A tryptophan sits on a helix of the target, a TerB family tellurite resistance protein from a Saprospiraceae bacterium. With a nearby alanine and valine, it forms a nonpolar patch in a site rich in glutamate and aspartate.

Target sequence: MNKQRKPEAFYQKLAYLFYAVADADGKVEKKELVKLHEEVLAIWKAIDDSVDEFNTDLSFEIEAVFDWLEENQFSYKDALTEFKDYALEHRSLFDAEIRSKIMHTCRELAGVYRSISLQEENILHDIDRFLEIL

Starting design, a 93-residue minibinder: SRTKRRVEKLLKQVEELVEEIKEAKTQEEINKVIEKLKKLVEKGLKIKGVHKGIKKSIRRVLDGDIPEDISKKDAALRVARLKHTVRFADQLQ

The predicted pose of the binder on its target:
Amino acid sequence: MNKQRKPEAFYQKLAYLFYAVADADGKVEKKELVKLHEEVLAIWKAIDDSVDEFNTDLSFEIEAVFDWLEENQFSYKDALTEFKDYALEHRSLFDAEIRSKIMHTCRELAGVYRSISLQEENILHDIDRFLEIL
Amino acid sequence: SRTKRRVEKLLKQVEELVEEIKEAKTQEEINKVIEKLKKLVEKGLKIKGVHKGIKKSIRRVLDGDIPEDISKKDAALRVARLKHTVRFADQLQ
Repeated sequence: MNKQRKPEAFYQKLAYLFYAVADADGKVEKKELVKLHEEVLAIWKAIDDSVDEFNTDLSFEIEAVFDWLEENQFSYKDALTEFKDYALEHRSLFDAEIRSKIMHTCRELAGVYRSISLQEENILHDIDRFLEIL
Repeated sequence: SRTKRRVEKLLKQVEELVEEIKEAKTQEEINKVIEKLKKLVEKGLKIKGVHKGIKKSIRRVLDGDIPEDISKKDAALRVARLKHTVRFADQLQ
């Protein structure tokens, strides 16, 4: 199966989802920003790699949009809706491998602290169910 | 608007730096690209009207240790990070 290069919007909307998880219990912390950077380098950059690599490292848009959402105090519920709308409109970009990677990053962001809050458990469950039916 | 034109100009300068790192063949040339990158980061931080979240991302381009023997690939990744941050800023204008 040929893998397609993901469009810029794909990475931008992932930032909305990751922001929604990180902000679900009220405030994004520095530890979550560090974790997001680690996930981009370990997972999301590899999806974007190509021979023309210097102009196609679109995965860094995840961090740029995340920072913008945080500083703009964007509603985490609105951010989740933005991601869901995008995913429903572009189902072919979200195969099983991508959906698994998304859940992994969401869980890593939620688990930056020793315990996951009820709000984080609820949003993780919602995302997992959404991705299952996608 | 003035902010839009300044962001567009910065984006063009960063795109030129992407081409420069592609052509770099020596450690001296790579390090020259890093010095130019630092100057472009400073320029971006001075643009009035750019959202604080974007300026935070611009500042973070220089986060962490930048060793004197930085690889071409690692230098290019930092330049790419600035490019995509500034491109997003341009989209918001």

Every structure here, and the effect of every mutation, is computed rather than measured. At the start, the binder's fourth helix runs from the target loop bearing Phe54 to the patch around that tryptophan, Trp68. Its first helix also reaches the loop, while its third faces target Asp67 and Glu70. Each round mutates the incumbent, the best design so far, and is judged against it.

Round 1. The E19N variant is set against the starting design, and its predicted binding is inferior. Binder Glu19, on the first helix, only grazes target Asn55. With the shorter, neutral asparagine, the complex cannot be modelled reliably, and so faint an original contact does not explain the loss. Glu19 stays.

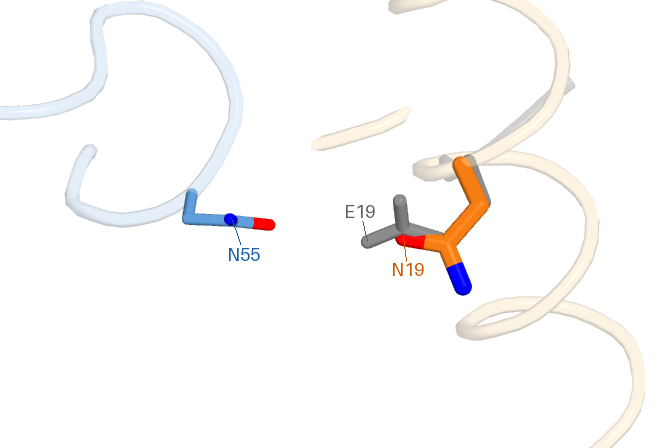
E19N beside target Asn55, with the old side chain in gray, the new one in orange and the target residue in blue. Dashes in these pictures mark polar contacts in a single prediction; the text counts only contacts that most of the models share.

Round 2. Logged R87T. Predicted affinity for the target: worsened. Arg87, on the binder's fourth helix, forms a salt bridge with target Glu8. The variant has no dependable placement, but threonine is short and uncharged, and plausibly serves this acidic neighbourhood less well. The mutation is dropped.

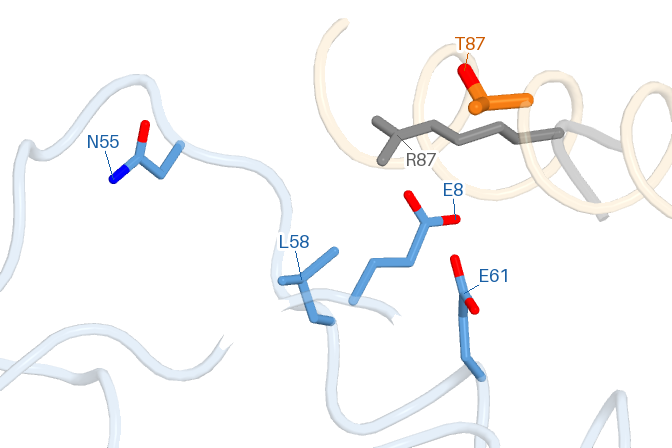
R87T with target Glu8, Asn55, Leu58 and Glu61.

Round 3. With F88L, predicted binding worsens sharply. Binder Phe88, also on the fourth helix, lies against target Ala64, Val65 and Trp68. Leucine is still hydrophobic, but it is smaller and has no flat ring, so it may cover this patch poorly. That remains an inference, since the variant's position on the target is uncertain. Phe88 stays.

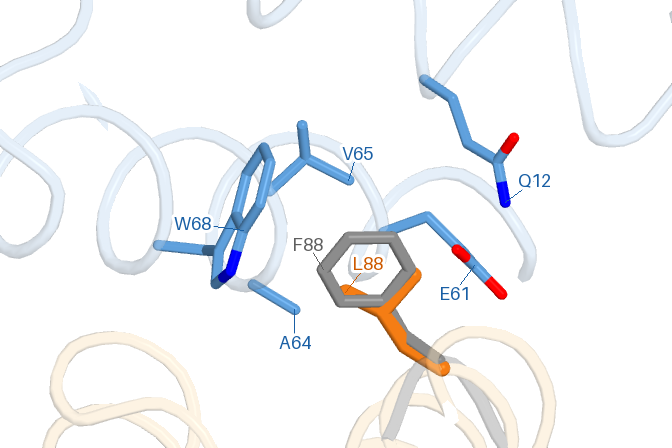
F88L laid onto the earlier design's pose, with target Gln12, Glu61, Ala64, Val65 and Trp68.

Round 4. The H51N/K73E variant is compared with the incumbent, and its modelled binding is far superior. His51, in a binder loop, rests against target Trp68, Glu71 and Asn72 and hydrogen-bonds to Asn72. The smaller Asn51 keeps that bond and the Trp68 contact. Position 73, on the fourth helix, has no consistent partner before or after. Elsewhere, binder Lys22 and Ala76 stop packing against target Phe54, and binder Lys83 loses its hydrogen bond to the backbone of target Asn55. These contacts do not account for the gain, and neither mutation can be credited alone. Both are carried forward.

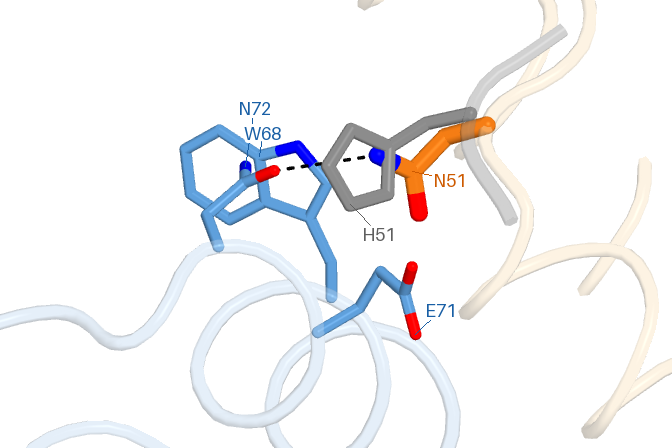
H51N with target Trp68, Glu71 and Asn72.

Round 5. Logged F88E. Computed affinity: much worsened. The binder ring that covers target Ala64, Val65 and Trp68 gives way to a carboxylate, and no trustworthy complex emerges. Burying a charge on a nonpolar patch surrounded by acids is likely to be costly, on top of losing the ring. The incumbent stands.

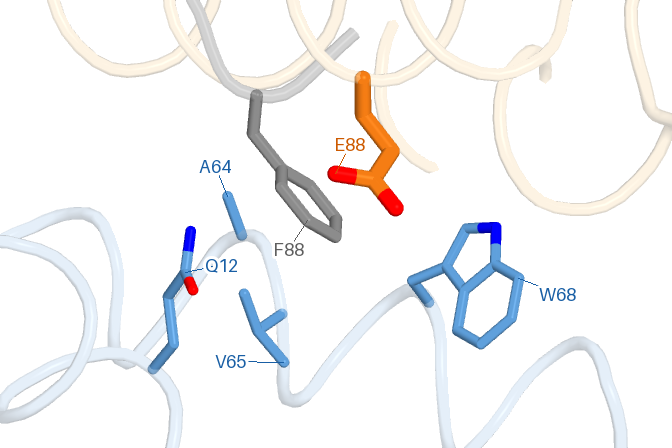
F88E with target Gln12, Ala64, Val65 and Trp68.

Round 6. With D90L, predicted binding improves. Neither aspartate nor leucine at this fourth-helix position makes lasting contact with the target. Binder Arg87 gains a salt bridge with target Glu61, while binder Asn51 loses its hydrogen bond to target Asn72. The benefit is probably indirect: leucine favors a helix more than aspartate does, and removing an acid one turn from Arg87 may free that arginine for the target. Leu90 joins the incumbent.

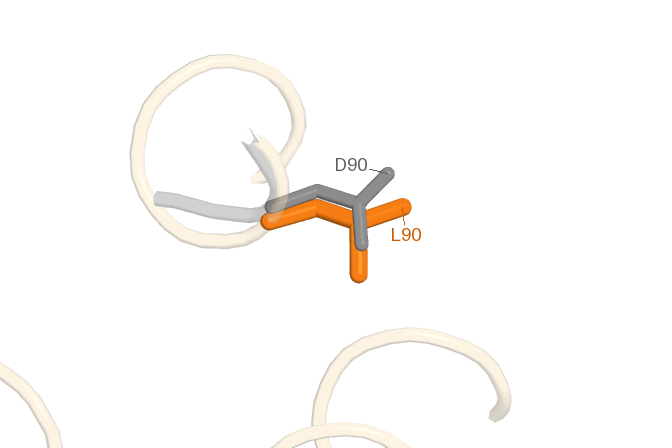
D90L, with no target residue near enough to be drawn.

Round 7. The A80F/T85V variant is set against the incumbent, and its predicted binding is far inferior. Both positions lie on the binder's fourth helix. Ala80 tucks against target Asp57 and Phe60, whereas Phe80 meets target Phe54 and Asn55 instead. Residue 85 only brushes target Ala64 in either form. Binder Lys72 and Ala76 gain contact with target Phe54, and binder His84 with target Glu61, so added contacts need not mean a better design. The ring may be too bulky for the alanine's place, though its effect cannot be separated from that of T85V. Neither is kept.

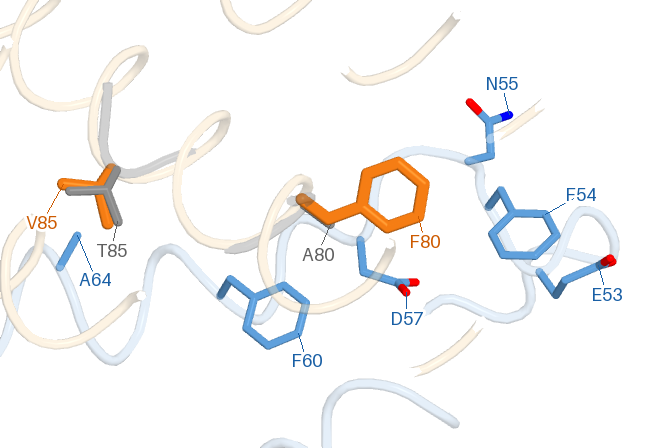
A80F/T85V with target Glu53, Phe54, Asn55, Asp57, Phe60 and Ala64.

Round 8. Logged G53F/F88I. Expected affinity: greatly worsened. Gly53, on the binder's third helix, lies just within reach of target Asp67 and Glu71, and binder Phe88 covers the tryptophan patch. The variant cannot be placed with confidence. Losing the ring at 88 would fit the leucine and glutamate results, but new bulk at 53 could also contribute. Both are discarded.

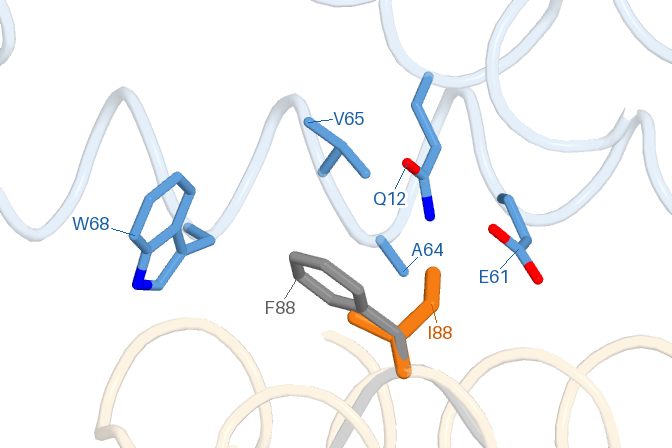
F88I laid onto the earlier design's pose, with target Gln12, Glu61, Ala64, Val65 and Trp68.

Round 9. With R60E, modelled binding worsens severely. Arg60, on the binder's third helix, leans on target Leu33 and forms a salt bridge with target Asp67. The variant's contacts are too uncertain to read, but the reversal would point one acid at another, making repulsion a likely cause. Arg60 stays.

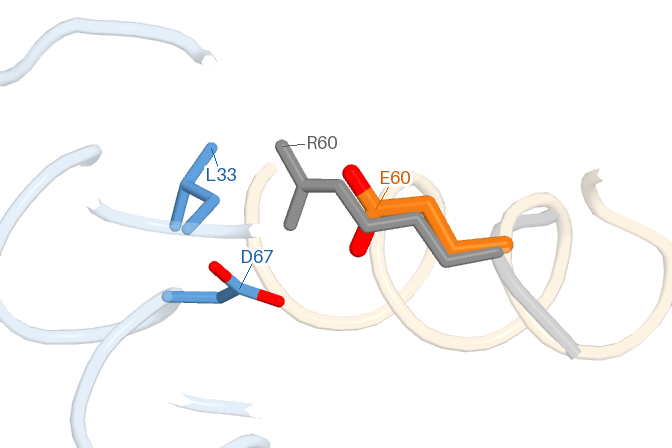
R60E laid onto the earlier design's pose, with target Leu33 and Asp67.

Round 10. The H84G variant is weighed against the incumbent, and its predicted binding is far superior. His84, on the binder's fourth helix, hydrogen-bonds to the backbone of target Thr56 and Asp57 and presses against Asp57 and Leu58. Glycine, with no side chain, only skims target Asp57 and Glu61.

Contacts shift across the interface. Binder Ile21 and Lys22 now pack against target Phe54, and binder Ser57 against target Ala64, while binder Arg87 and Gln91 lose their polar links to target Glu8. Glycine usually destabilizes a helix, so the gain suggests that histidine props the surfaces apart and its removal lets the binder settle more snugly. This variant becomes the incumbent.

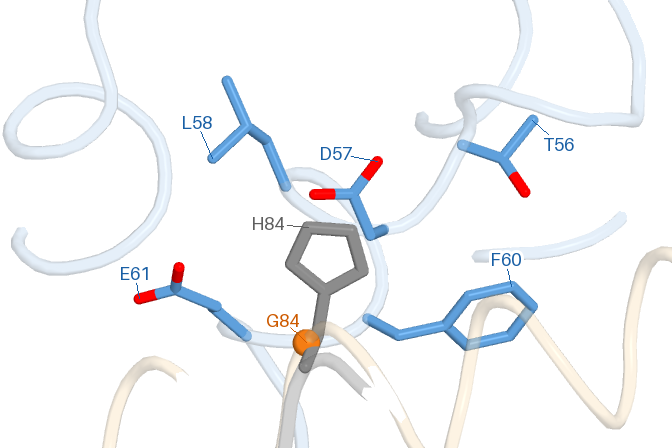
H84G with target Thr56, Asp57, Leu58, Phe60 and Glu61.

Round 11. Logged R60A. Predicted affinity: roughly maintained. Alanine gives up binder Arg60's salt bridge with target Asp67 and finds no regular partner. Binder Lys56 switches from target Glu71 to Glu70, and binder Arg87 leaves target Leu58. The bridge from position 60 appears dispensable here, which points to repulsion as the trouble with R60E, although that test preceded H84G. The incumbent keeps Arg60.

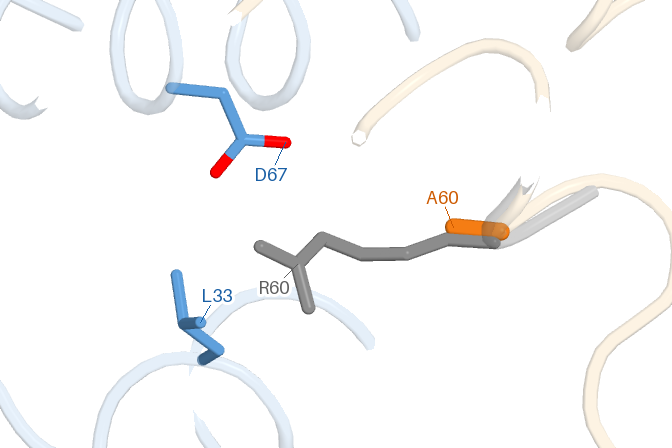
R60A with target Leu33 and Asp67.

Round 12. With R81K, computed binding holds. Arg81, on the binder's fourth helix, lies along target His37 and Phe60 and pairs with Glu63. Lysine loses the His37 contact but preserves the rest, so a long chain with a positive tip seems sufficient. With no clear gain, the mutation is not adopted.

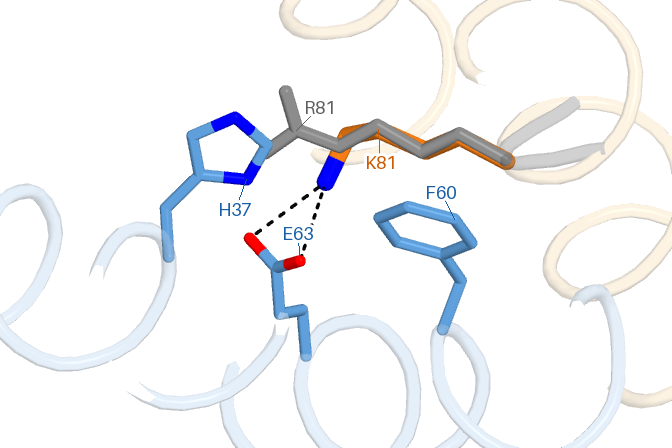
R81K with target His37, Phe60 and Glu63.

Round 13. The V18I/K22R variant is set against the incumbent, and its predicted binding is indistinguishable. On the binder's first helix, residue 18 remains at the fringe of target Phe54, and arginine at 22 lies against that ring as lysine does. Binder Ala80 loses contact with target Asp57 at no evident cost. Both mutations conserve the existing chemistry, and neither is carried forward.

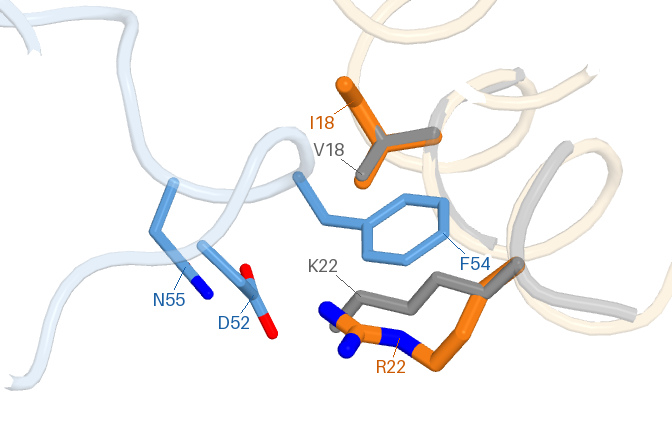
V18I/K22R with target Asp52, Phe54 and Asn55.

Round 14. Logged R2L/E73K. Modelled affinity: about the same. Binder position 2, on the first helix, does not engage the target in either form. Binder Glu73 by now rests against target Glu53, and the restored lysine does too. This hints that H51N mattered more in round 4, but the changed background and the accompanying R2L leave that unproven. The incumbent is unchanged.

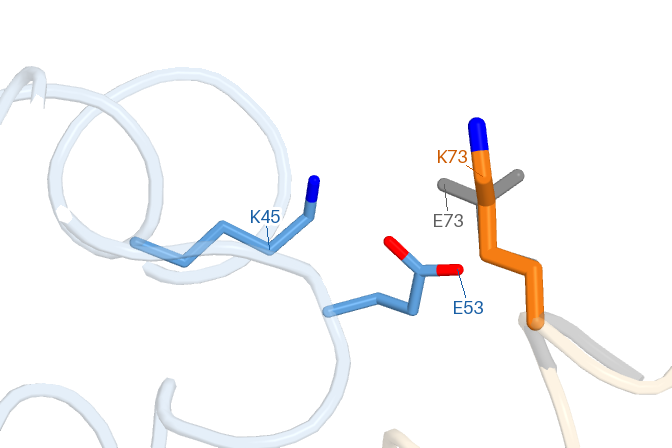
E73K with target Lys45 and Glu53.

Round 15. With E73K/R87K, predicted binding holds. Binder Lys73 again contacts target Glu53, this time also approaching the like charge of target Lys45. Binder Arg87 bridges to target Asp57 and touches Leu58, and lysine retains only the bridge. Binder Ala80 also slips away from Asp57. Taken with R87T, this suggests that a long, positive side chain matters more at 87 than arginine itself. Neither mutation is kept.

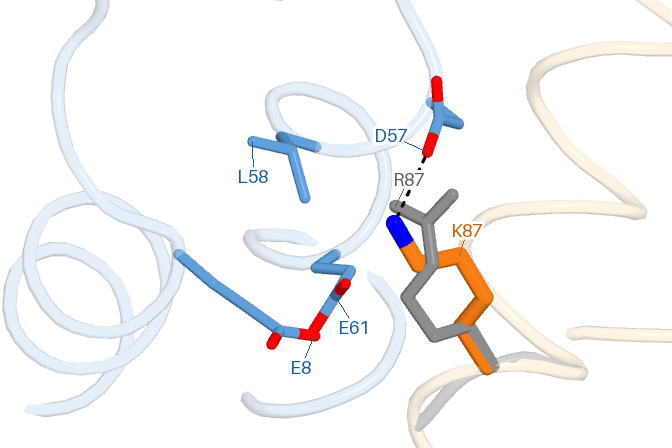
R87K with target Glu8, Asp57, Leu58 and Glu61.

Round 16. The K56Y variant is compared with the incumbent, and its expected binding is much the same. Lys56, on the binder's third helix, forms a salt bridge with target Glu71. Tyrosine instead lies against target Leu33 and Asp67, and binder Arg60 gains a bridge to target Glu63. The new contacts may offset the lost one. Lys56 stays.

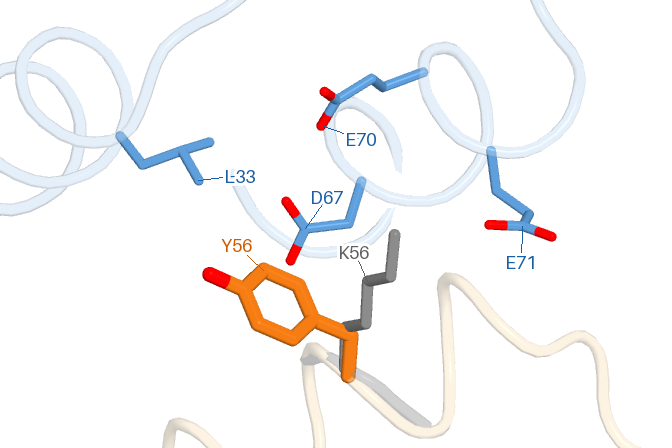
K56Y with target Leu33, Asp67, Glu70 and Glu71.

Round 17. Logged K56R. Predicted affinity: maintained. Arginine reproduces the salt bridge between binder Lys56 and target Glu71. The same charge meets the same partner, and the broader tip apparently adds nothing. The incumbent stands.

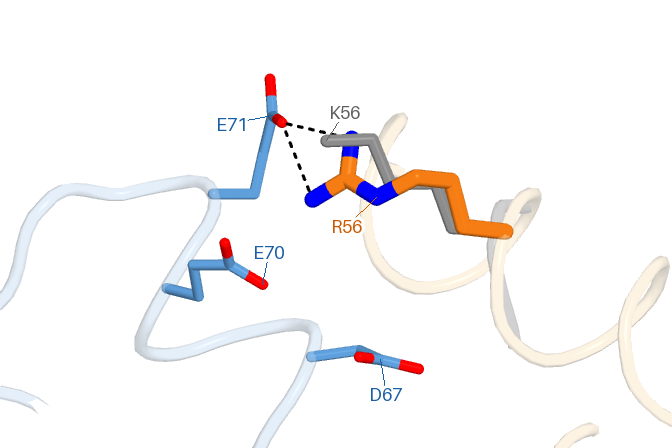
K56R with target Asp67, Glu70 and Glu71.

Round 18. With N51E, modelled binding holds. In the incumbent, loop residue Asn51 touches target Trp68 and once again hydrogen-bonds to target Asn72. Glutamate keeps only the tryptophan contact, suggesting that the bond contributes little. Asn51 is retained.

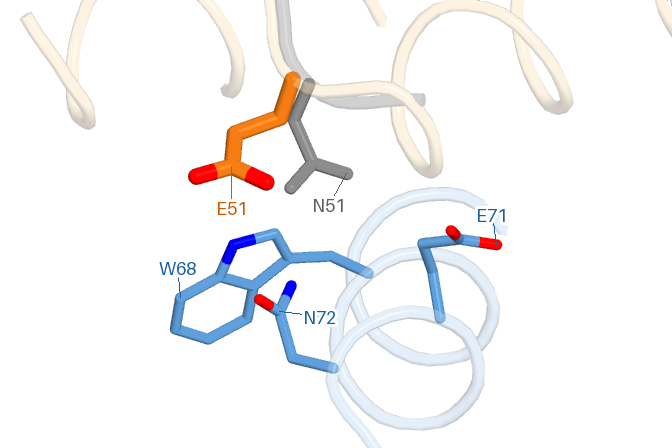
N51E with target Trp68, Glu71 and Asn72.

Round 19. The I21L/N51D variant is set against the incumbent, and its predicted binding is indistinguishable. On the binder's first helix, Leu21 meets target Phe54 as isoleucine does, and binder Val18 now joins it. Asp51, close to asparagine in shape, preserves the contact with target Trp68 and the hydrogen bond to Asn72. The added charge seems tolerated, but neither mutation is adopted.

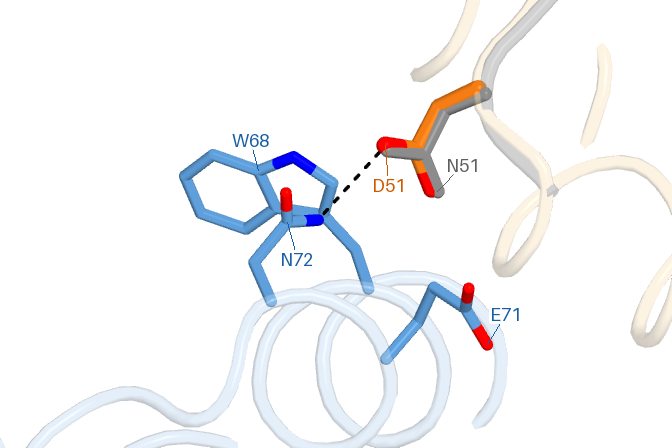
N51D with target Trp68, Glu71 and Asn72.

The best design overall is the incumbent from round 10, carrying H51N/K73E/H84G/D90L. Its interface is modelled with confidence, and its predicted binding is far better than that of the starting design.

Final sequence: SRTKRRVEKLLKQVEELVEEIKEAKTQEEINKVIEKLKKLVEKGLKIKGVNKGIKKSIRRVLDGDIPEDISKEDAALRVARLKGTVRFALQLQ

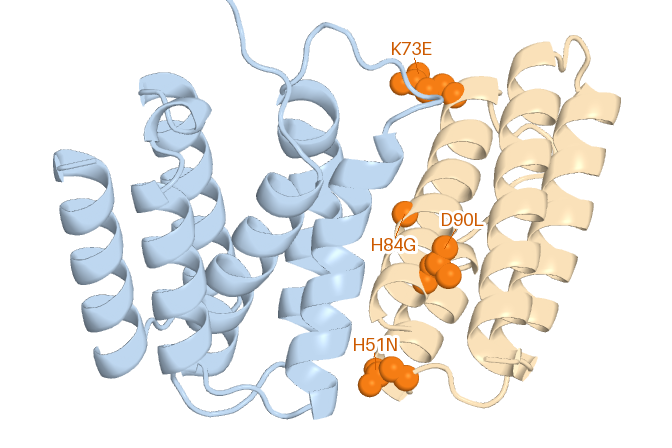
The whole final complex, with the target in pale blue, the binder in pale orange and the side chains that differ from the start as orange spheres.

The predictions favor a binder whose fourth helix lies closely along this target, with an aromatic ring at position 88 covering target Ala64, Val65 and Trp68. Every variant lacking that phenylalanine fares far worse, even with leucine in its place. One turn away, position 84 does much better as glycine than as histidine, and alanine is the safer choice at 80, though phenylalanine there is tested only in a pair. Binder Leu92 and residue 51 also flank the tryptophan, with asparagine, aspartate and glutamate all acceptable at 51. At the other end, binder Ile21, Lys22 and Ala76 gather around target Phe54, and binder Leu77 rests on target Phe60. Away from direct contact, leucine is preferred to aspartate at 90.

Around this packing, the predictions favor long, positive side chains facing the target's acids, with arginine or lysine serving at binder positions 81 and 87. Individual salt bridges from the third helix appear less important, since 56 accepts tyrosine and 60 accepts alanine. The changes to avoid in the binder are losing the ring at 88, putting histidine's bulk back at 84, shortening 87 to threonine, swapping Glu19 for asparagine, and placing an acid at 60, opposite target Asp67.